# A nanobody on the helical face of an HPt domain

The starting design was a nanobody modelled against a mostly helical HPt domain-containing protein from Nitrospinota. No binding was measured; every structure and effect described here came from a structure prediction model. Residues are numbered sequentially along each chain, not by an antibody scheme.

Target: MTSLPPTYDEAVALANCDGDDELFREIVEIYLEDSPTIVKNLKQAVMDSDAANIEKFAHALKGASGNICAEPVCDLAQMIERMGRKNELSEVRDVYRKLVKEFIRLKDSLDIMMMRASDLDDQVQ

Starting nanobody: QVQLQESGGGLVQAGGSLRLSCAASGSIFDLNLMGWYRQAPGKQREFVAISIDDDTYTAGSVKGRFTISRDNAKNTVYLQMNSLEPEDTAVYYCNVQDIFNRYWGQGTQVTVSA

This is the structural model for those sequences.
């Protein structure tokens, strides 16, 4: 019965696309393509204690993650965004580590969903 | 480039135990996931257990029977499988990923006979 907490709410995300599976998969593909760079830039901003860029990149990730109903990443990005906005950075590295963990879980879930949607000659061989 | 070396699969009777291991070599970006997925014939690949940093997550169907552990010094993840059931029969895949890349092992067969 118990499983990992969901990384995104697929039912809600698909409903927001009016049940259009193809549109939803296109939105996910864009997220998978763009979001790793946002997380990398956020990492650099955190390492540099650059509050303005922490806010900027956390805001971008929050918006992108919200588009696919990925609440765990979205909520952590919002926490980091707020820390950047307030220039209160003492906890930002710890929250960033939690965000990266959730982001990797999310990416894993999305990658698997996308693999199922297409017949894969698995490139991992 | 990351290469994965899996071991530990095989044939076992129901109630028995197996220990899978997977060693990753090469450069992995910073914080990463190491874990195990499985695929039975005619079924979709499914999550079994993952380790990220000092957190672990285990699928409900194997919770209490399977334990994931990790040796960061060796970049190696382990899956201790106890109280094995015929329903656990599958190809088990090692998985390593960071924020950019995902790597899969070749898979190792686990067969549990009644």
């Amino acid at each position: 019965m118990t499983s990992l907490p969901p990384t995104y709410d697929e039912a809600v995300a698909l409903a927001n696309c009016d049940g259009d599976d193809e549109l939803f998969r296109e939105i996910v593909e864009i997220y998978l393509e763009d979001s790793p760079t946002i997380v990398k830039n956020l990492k650099q901003a955190v390492m540099d204690s650059d509050a303005a860029n922490i806010e900027k990149f956390a805001h971008a990730l929050k918006g992108a993650s919200g588009n696919i109903c990925a609440e765990p990443v979205c909520d952590l990005a919002q926490m980091i965004e707020r820390m950047g906005r307030k220039n209160e950075l003492s906890e930002v590295r710890d929250v960033y580590r939690k965000l990266v963990k959730e982001f990797i879980r999310l990416k894993d879930s999305l990658d698997i969903m996308m693999m199922r949607a297409s017949d894969l000659d698995d490139q991992v061989q | 480039q990351v290469q994965l070396q899996e071991s530990g699969g095989g044939l076992v009777q129901a109630g028995g135990s197996l220990r899978l291991s997977c060693a990753a070599s090469g450069s992995i970006f910073d914080l990463n996931l190491m874990g195990w997925y499985r695929q039975a014939p005619g079924k979709q690949r499914e999550f079994v257990a993952i380790s990220i940093d000092d957190d672990t997550y285990t699928a409900g169907s194997v919770k209490g029977r399977f334990t994931i552990s990790r040796d960061n010094a060796k970049n190696t993840v382990y899956l201790q499988m106890n109280s094995l059931e015929p329903e656990d029969t599958a190809v088990y895949y090692c998985n390593v990923q960071d924020i950019f890349n995902r790597y899969w092992g070749q898979g190792t067969q686990v067969t549990v006979s009644a």

The nanobody's CDR1 placed L31 and L33 on target V100 and I104. CDR2 laid I50 and Y57 against target R105, while its D53 and D55 paired with target K101. In CDR3, I99 rested among target V39, K40, F103 and I104, with F100 nearby on P36 and K40. Binder Q97 and framework Y37 hydrogen-bonded to target D108.

## CDR2 against the long helix

The first step combined I to L at position 50 in CDR2 with Y to I at position 103 in CDR3. Relative to the starting design, the pair greatly weakened the predicted association. Binder I50 had rested on target R105, while Y103 had no steady contact. The variant could not be placed with confidence, leaving the cause unclear.

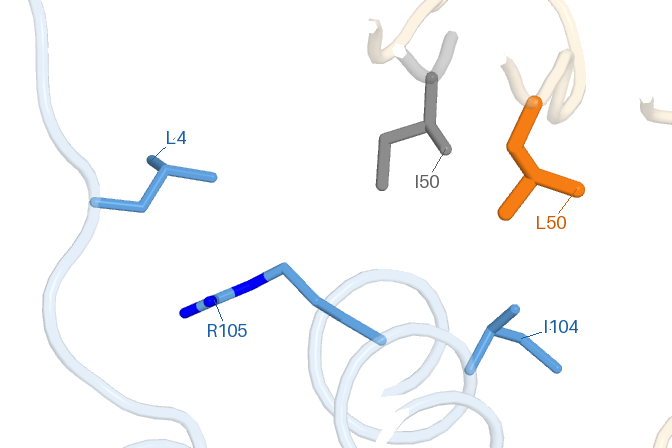
I to L at position 50 near target L4, I104 and R105, with the old side chain gray, the new one orange and target residues blue. Throughout, dashed lines are the polar contacts of just the one model drawn; the description keeps to bonds found in a majority of the models.

What I to W at position 52 and Y to I at position 57 did was reduce predicted binding. Binder I52 had packed on target K101, and Y57 on L4 and R105. No reliable pose emerged. Tryptophan may have crowded the helix, or isoleucine may have covered less than the tyrosine ring.

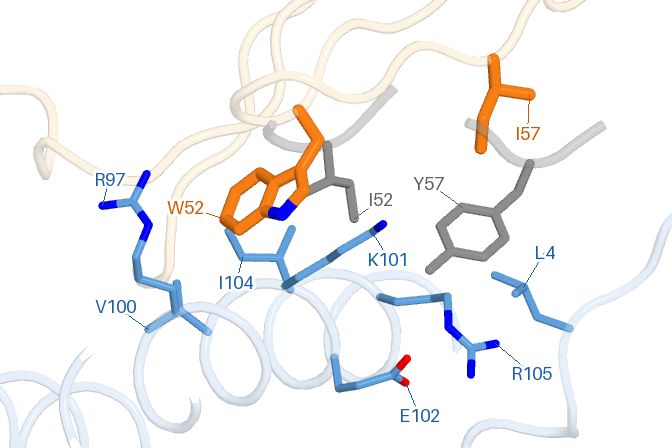
I to W at position 52 and Y to I at position 57, near target L4, K101 and R105.

## CDR1 and the CDR3 loop

With F to W at position 29 and L to Y at position 33, the binder was expected to bind much less readily. Of these CDR1 residues, only L33 had a steady contact, on target I104. A ring might not fit there, but the variant's placement was too uncertain to tell.

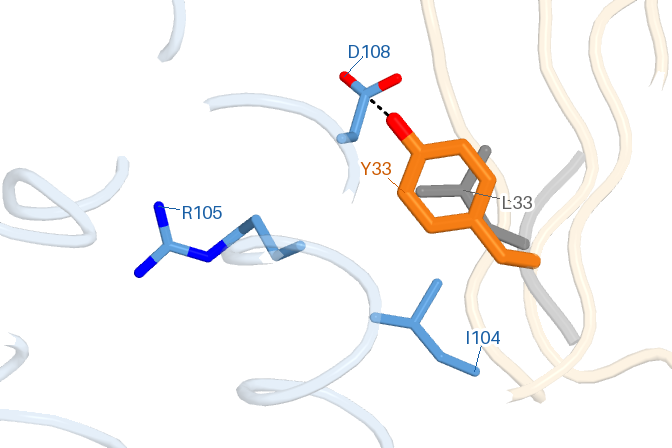
L to Y at position 33, near target I104, R105 and D108.

Substituting F to Y at both positions 29 and 100 did not appreciably alter the predicted association, and the starting design remained the best design so far. Binder position 29 still had no steady partner. Y100 lay on target P36 and K40 as phenylalanine had, suggesting that the ring did the packing and the hydroxyl added little.

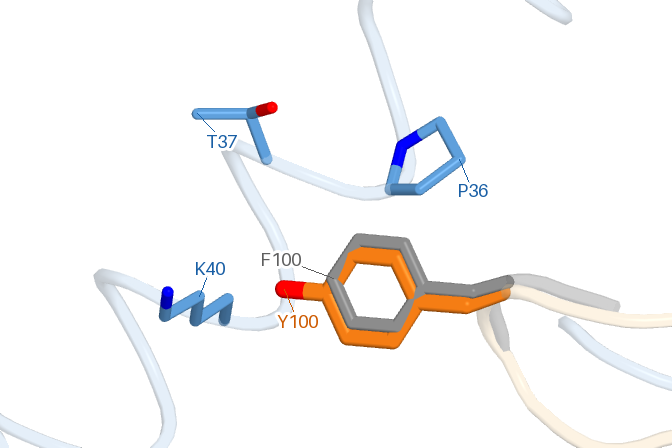
F to Y at position 100, beside target P36, T37 and K40.

Together, F to L at position 29, L to D at position 31 and Q to N at position 97 boosted predicted binding, and all were carried forward. Binder L29 made no steady contact, but D31 stayed on target V100 and added a salt bridge to K43. Where Q97 had packed on target I104 and hydrogen-bonded to D108, N97 hydrogen-bonded to K107, D108 and D111. An amide both donates and accepts hydrogen bonds, which suits such mixed charges. Backbone bonds from binder D98 and N101 to K107 also appeared, though no single substitution could be credited.

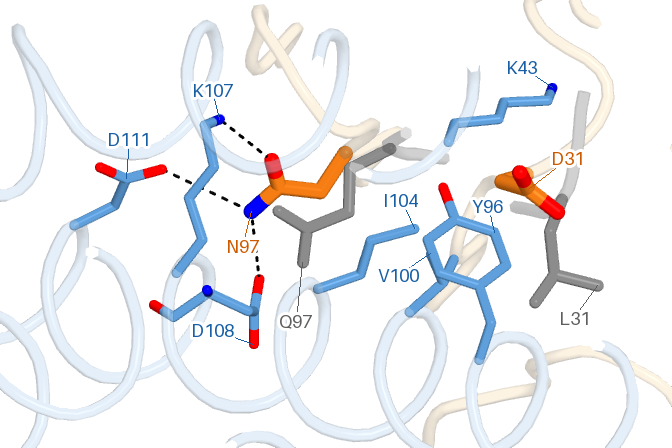
Q to N at position 97 and L to D at position 31, with target K43, V100, K107, D108 and D111.

Given D to E at position 31 and I to L at position 99, the binder was predicted to bind about as before, and neither was kept. Binder E31 preserved the contacts with target K43 and V100. L99 stayed on target P36, V39 and F103 while trading I104 for K40, so similar chemistry seemed to do a similar job.

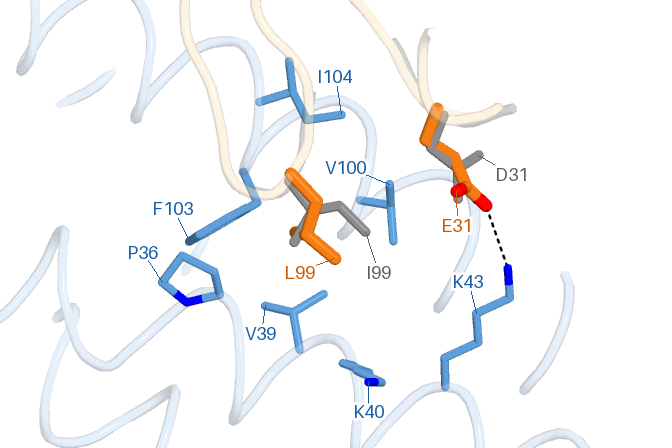
I to L at position 99 and D to E at position 31, with target P36, V39, K40, K43, V100 and F103.

## Around I104 and the target's N-terminal tail

Relative to the best design so far, L to E at position 33, Y to W at position 57 and D to N at position 98 sharply weakened the predicted association. Binder L33 had packed on target I104 and D108, Y57 had touched L4, and the D98 backbone had bonded to K107. The model found no convincing arrangement. One plausible problem was a glutamate placed between a hydrophobic residue and another acid.

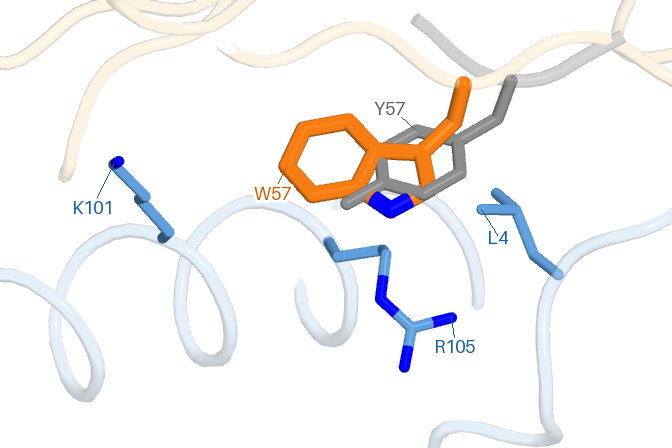
Y to W at position 57, near target L4, K101 and R105.

The effect of T to E at position 56 and T to I at position 58 was to boost predicted binding, and both joined the best design so far. Neither CDR2 threonine had a steady contact; E56 had none either, and I58 only grazed target S3. These contacts did not explain the gain. The loop may have settled differently, since binder I52 now also packed on target R105, and D55 on K101.

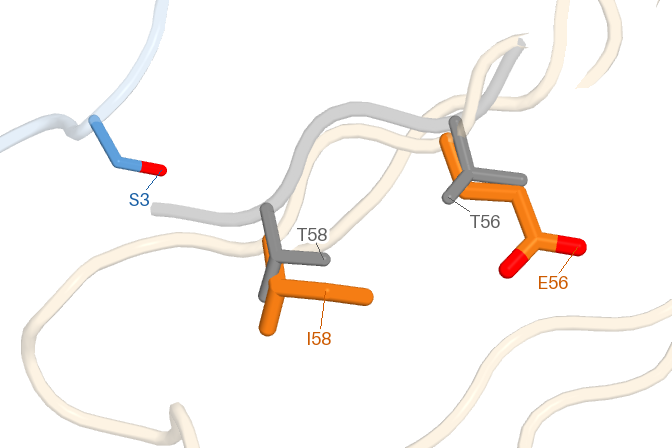
T to I at position 58 and T to E at position 56, with target S3.

Carrying I to K at position 52 and Y to F at position 57, the binder was expected to bind far less readily. Binder I52 had lain across target K101, I104 and R105, and Y57 across L4, P5 and R105. The new pose was unreliable. A lysine could have been repelled by this basic patch, although the lost hydroxyl might also have mattered.

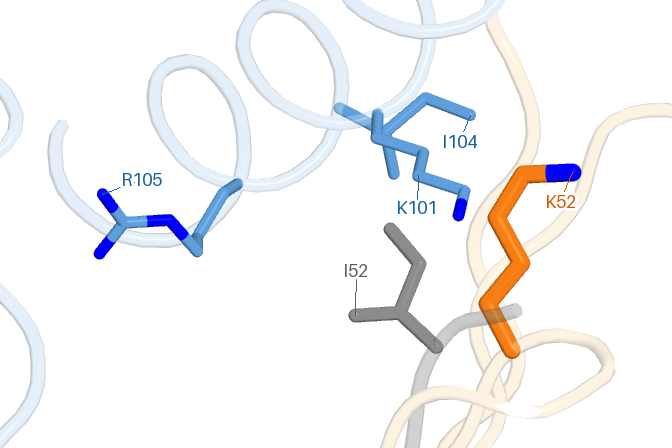
I to K at position 52, near target K101, I104 and R105.

Pairing L to I at position 33 with N to D at position 101 greatly weakened the modelled association. Binder I33 kept target I104 but lost leucine's contact with D108, and D101 only brushed K107, where N101 had made a backbone hydrogen bond. Binder I52 also came off I104 and R105. Isoleucine branches closer to the backbone than leucine, so shape may have mattered here.

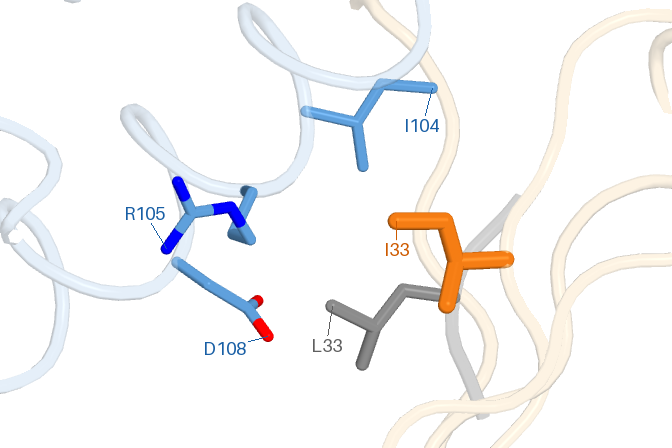
L to I at position 33, beside target I104, R105 and D108.

## The charged patches and the groove beside V39

What D to E at position 53 and N to Y at position 95 did was reduce predicted binding. Both replaced residues that only skimmed the target: binder E53 now packed on target K101, and Y95 packed on D108 and I112 while hydrogen-bonding to D108. However, binder N97 lost D108, and I99 lost P36. The tyrosine may have gained its contacts at its neighbour's expense.

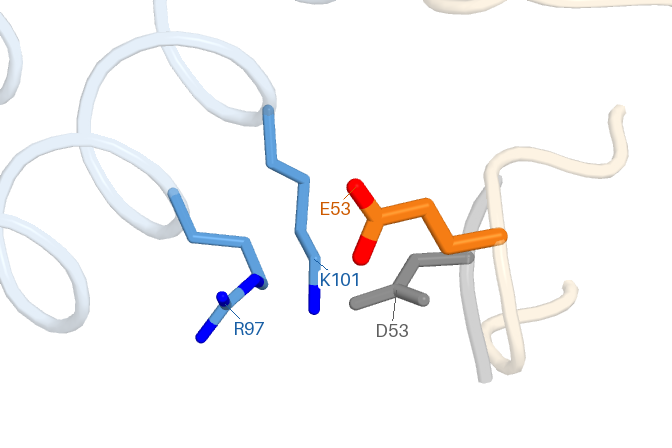
D to E at position 53, beside target R97 and K101.

After I to W at position 99 and N to Q at position 101, the binder was predicted to bind much less readily. Binder I99 had filled a hydrophobic groove formed by target P36, V39, V100, F103 and I104, and the N101 backbone had bonded to K107. Tryptophan was possibly too bulky for the groove, though no dependable pose was available to check.

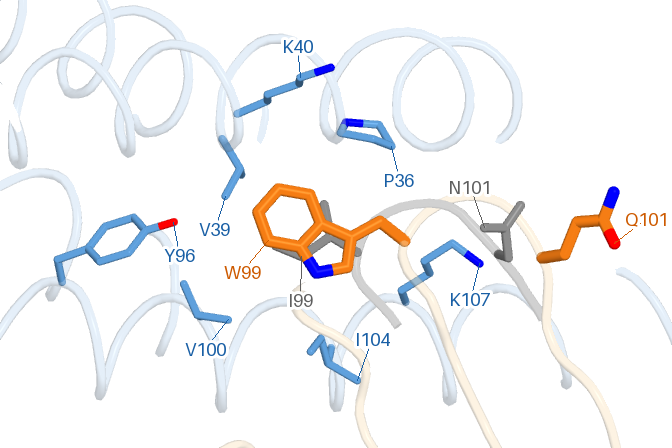
I to W at position 99 and N to Q at position 101, near target P36, V39, V100, I104 and K107.

Against the best design so far, N to D at position 97 with F to W at position 100 strongly weakened the predicted association. Binder W100 kept phenylalanine's contacts with target P36, T37 and K40. D97, however, lost asparagine's hydrogen bonds to target K107 and D108 and put a negative charge beside D108. Repulsion was the likelier cause, despite a new salt bridge from binder R102 to D108.

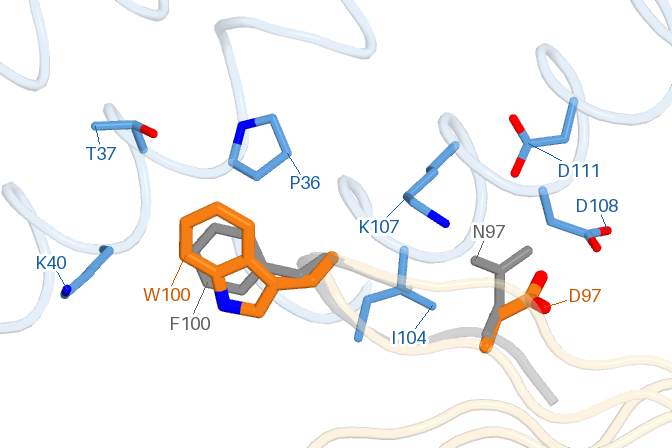
F to W at position 100 and N to D at position 97, with target P36, T37, K40, K107, D108 and D111.

The combination of L to K at position 33 and D to G at position 98 cut predicted binding heavily. Binder K33 retained target I104 and formed a salt bridge to D108, and the G98 backbone bonded to K107, which D98 had only grazed. Meanwhile binder D31 left target V100, and I52 left I104. Lost packing, or a loop loosened by glycine, may have outweighed the charge pair.

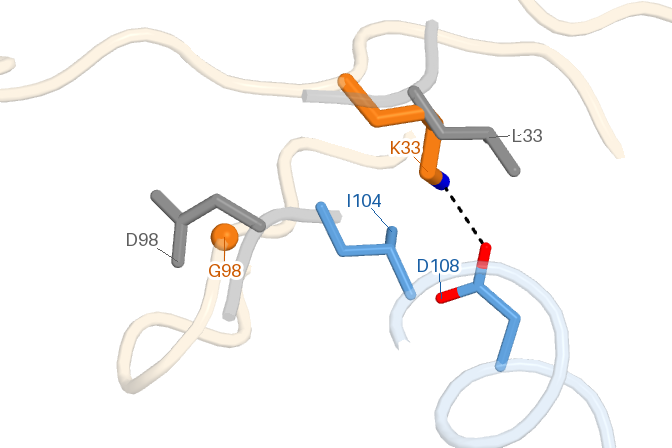
L to K at position 33 and D to G at position 98, with target I104 and D108.

## The V100 patch and the centre of CDR3

With D to F at position 31 and D to Q at position 98, the binder was expected to bind more readily, and both were carried forward. Binder D31 had by then been touching only target V100, whereas F31 spread over V100, K101 and I104. Q98 made a backbone hydrogen bond to target K107, and binder N95 gained a bond to D108. Covering more nonpolar surface, including the lysine's carbon stem, plausibly contributed.

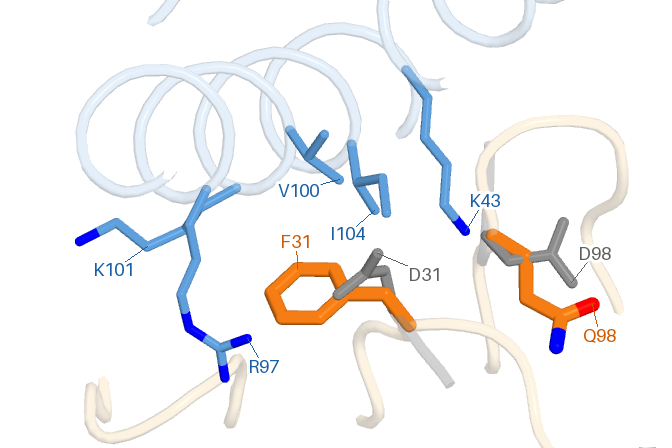
D to F at position 31 and D to Q at position 98, with target K43, R97, V100, K101 and I104.

Relative to the best design so far, F to L at position 31, I to S at position 58 and Q to D at position 98 weakened the predicted association. Binder L31 kept target V100 and K101 but exchanged I104 for R97. S58 met target M1 and T2, where I58 had brushed S3, and D98 retained the backbone bond to K107. Binder Y57 lost R105, N97 lost D111 and I99 lost P36, so contact with the tail apparently did not offset losses along the helices.

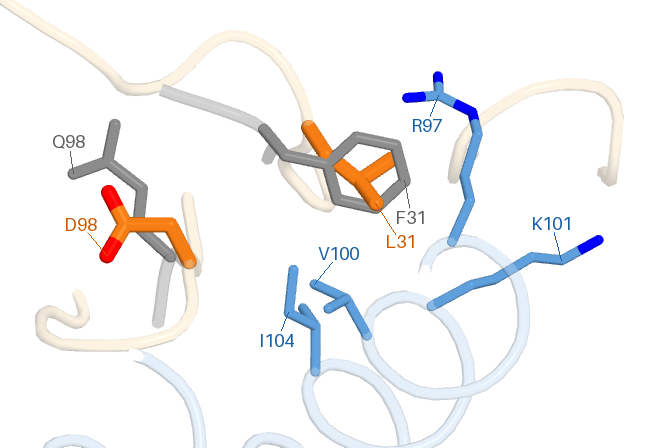
F to L at position 31 and Q to D at position 98, with target R97, V100, K101 and I104.

What N to R at position 97 and I to M at position 99 did was reduce predicted binding drastically. Binder N97 had linked target K107, D108 and D111, and I99 had occupied the groove. The variant's position remained uncertain. Arginine could complement the acids, but its length and its charge near K107 may have counted against it.

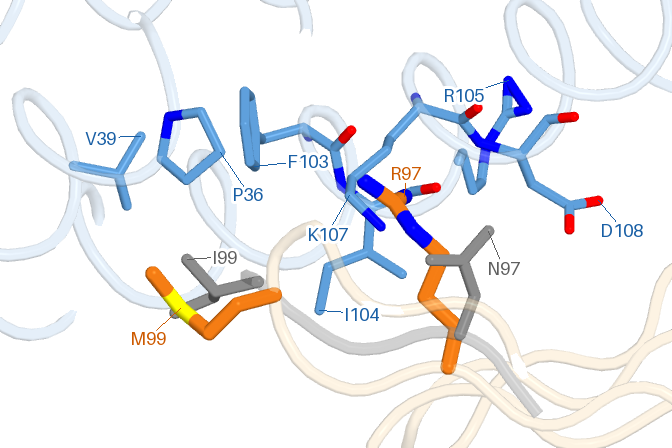
N to R at position 97 and I to M at position 99, laid onto the earlier design's pose near target V39, F103, I104, K107 and D108.

Bearing N to G at position 97 and Q to D at position 98, the binder was predicted to bind far less readily. Again no trustworthy pose resulted. Glycine removed the amide that had faced target K107, D108 and D111, and may have loosened the loop where the Q98 backbone met K107.

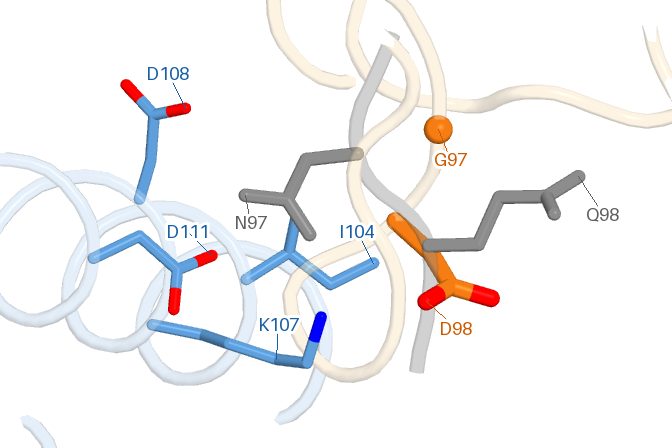
N to G at position 97 and Q to D at position 98, laid onto the earlier design's pose near target I104, K107, D108 and D111.

Compared with the best design so far, F to M at position 31 and I to V at position 99 strengthened the predicted association, and both were kept. Binder M31 held the ring's contacts with target V100, K101 and I104 and added R97. V99 remained on target P36, V39 and I104, exchanging V100 for F103, and binder D30 formed a salt bridge to K43. Flexible methionine and compact valine may have fitted these adjoining surfaces better together.

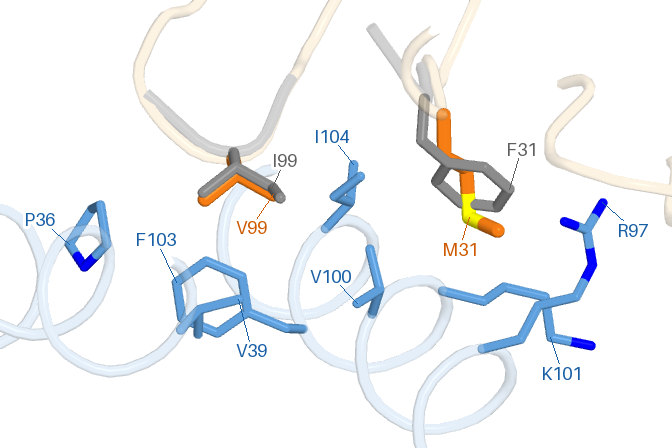
I to V at position 99 and F to M at position 31, with target P36, V39, R97, V100, K101, F103 and I104.

## What the target asks of a binder

That step produced the best design overall, with a confidently modelled interface and far better predicted binding than the start. It carried L29, M31, E56, I58, N97, Q98 and V99.

Final nanobody: QVQLQESGGGLVQAGGSLRLSCAASGSILDMNLMGWYRQAPGKQREFVAISIDDDEYIAGSVKGRFTISRDNAKNTVYLQMNSLEPEDTAVYYCNVNQVFNRYWGQGTQVTVSA

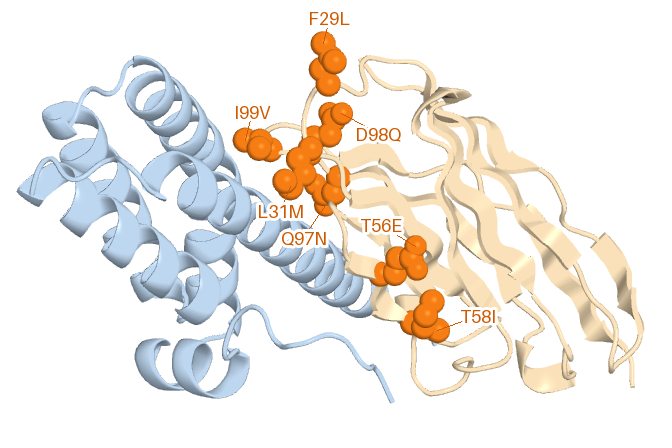
The whole final complex, with the target pale blue, the binder pale orange and the side chains that differ from the start as orange spheres.

Because substitutions came in groups, preferences at single positions remain inferences. The predictions favored hydrophobic cover around target I104: methionine or phenylalanine at binder position 31, leucine at 33, isoleucine at 52, and a compact branched residue at 99 in the groove beside V39. They favored keeping binder Y57 against target L4 and R105, and a phenylalanine or tyrosine ring at 100 over P36 and K40.

The polar surface suited a short, neutral amide at binder position 97, facing target K107, D108 and D111. Around it, binder Y37 and N95 bonded to D108, and the backbone at 98 bonded to K107. At the rim, the best model paired binder D30, D53, D55 and R102 with target K43, R97, K101 and D111, respectively.

The predictions disfavored every variant that replaced binder L33, I52 or Y57, as well as those with a charge or glycine at 97, or tryptophan or methionine at 99. They gave no support to adding a salt bridge or hydrogen bond at the cost of the packing around it.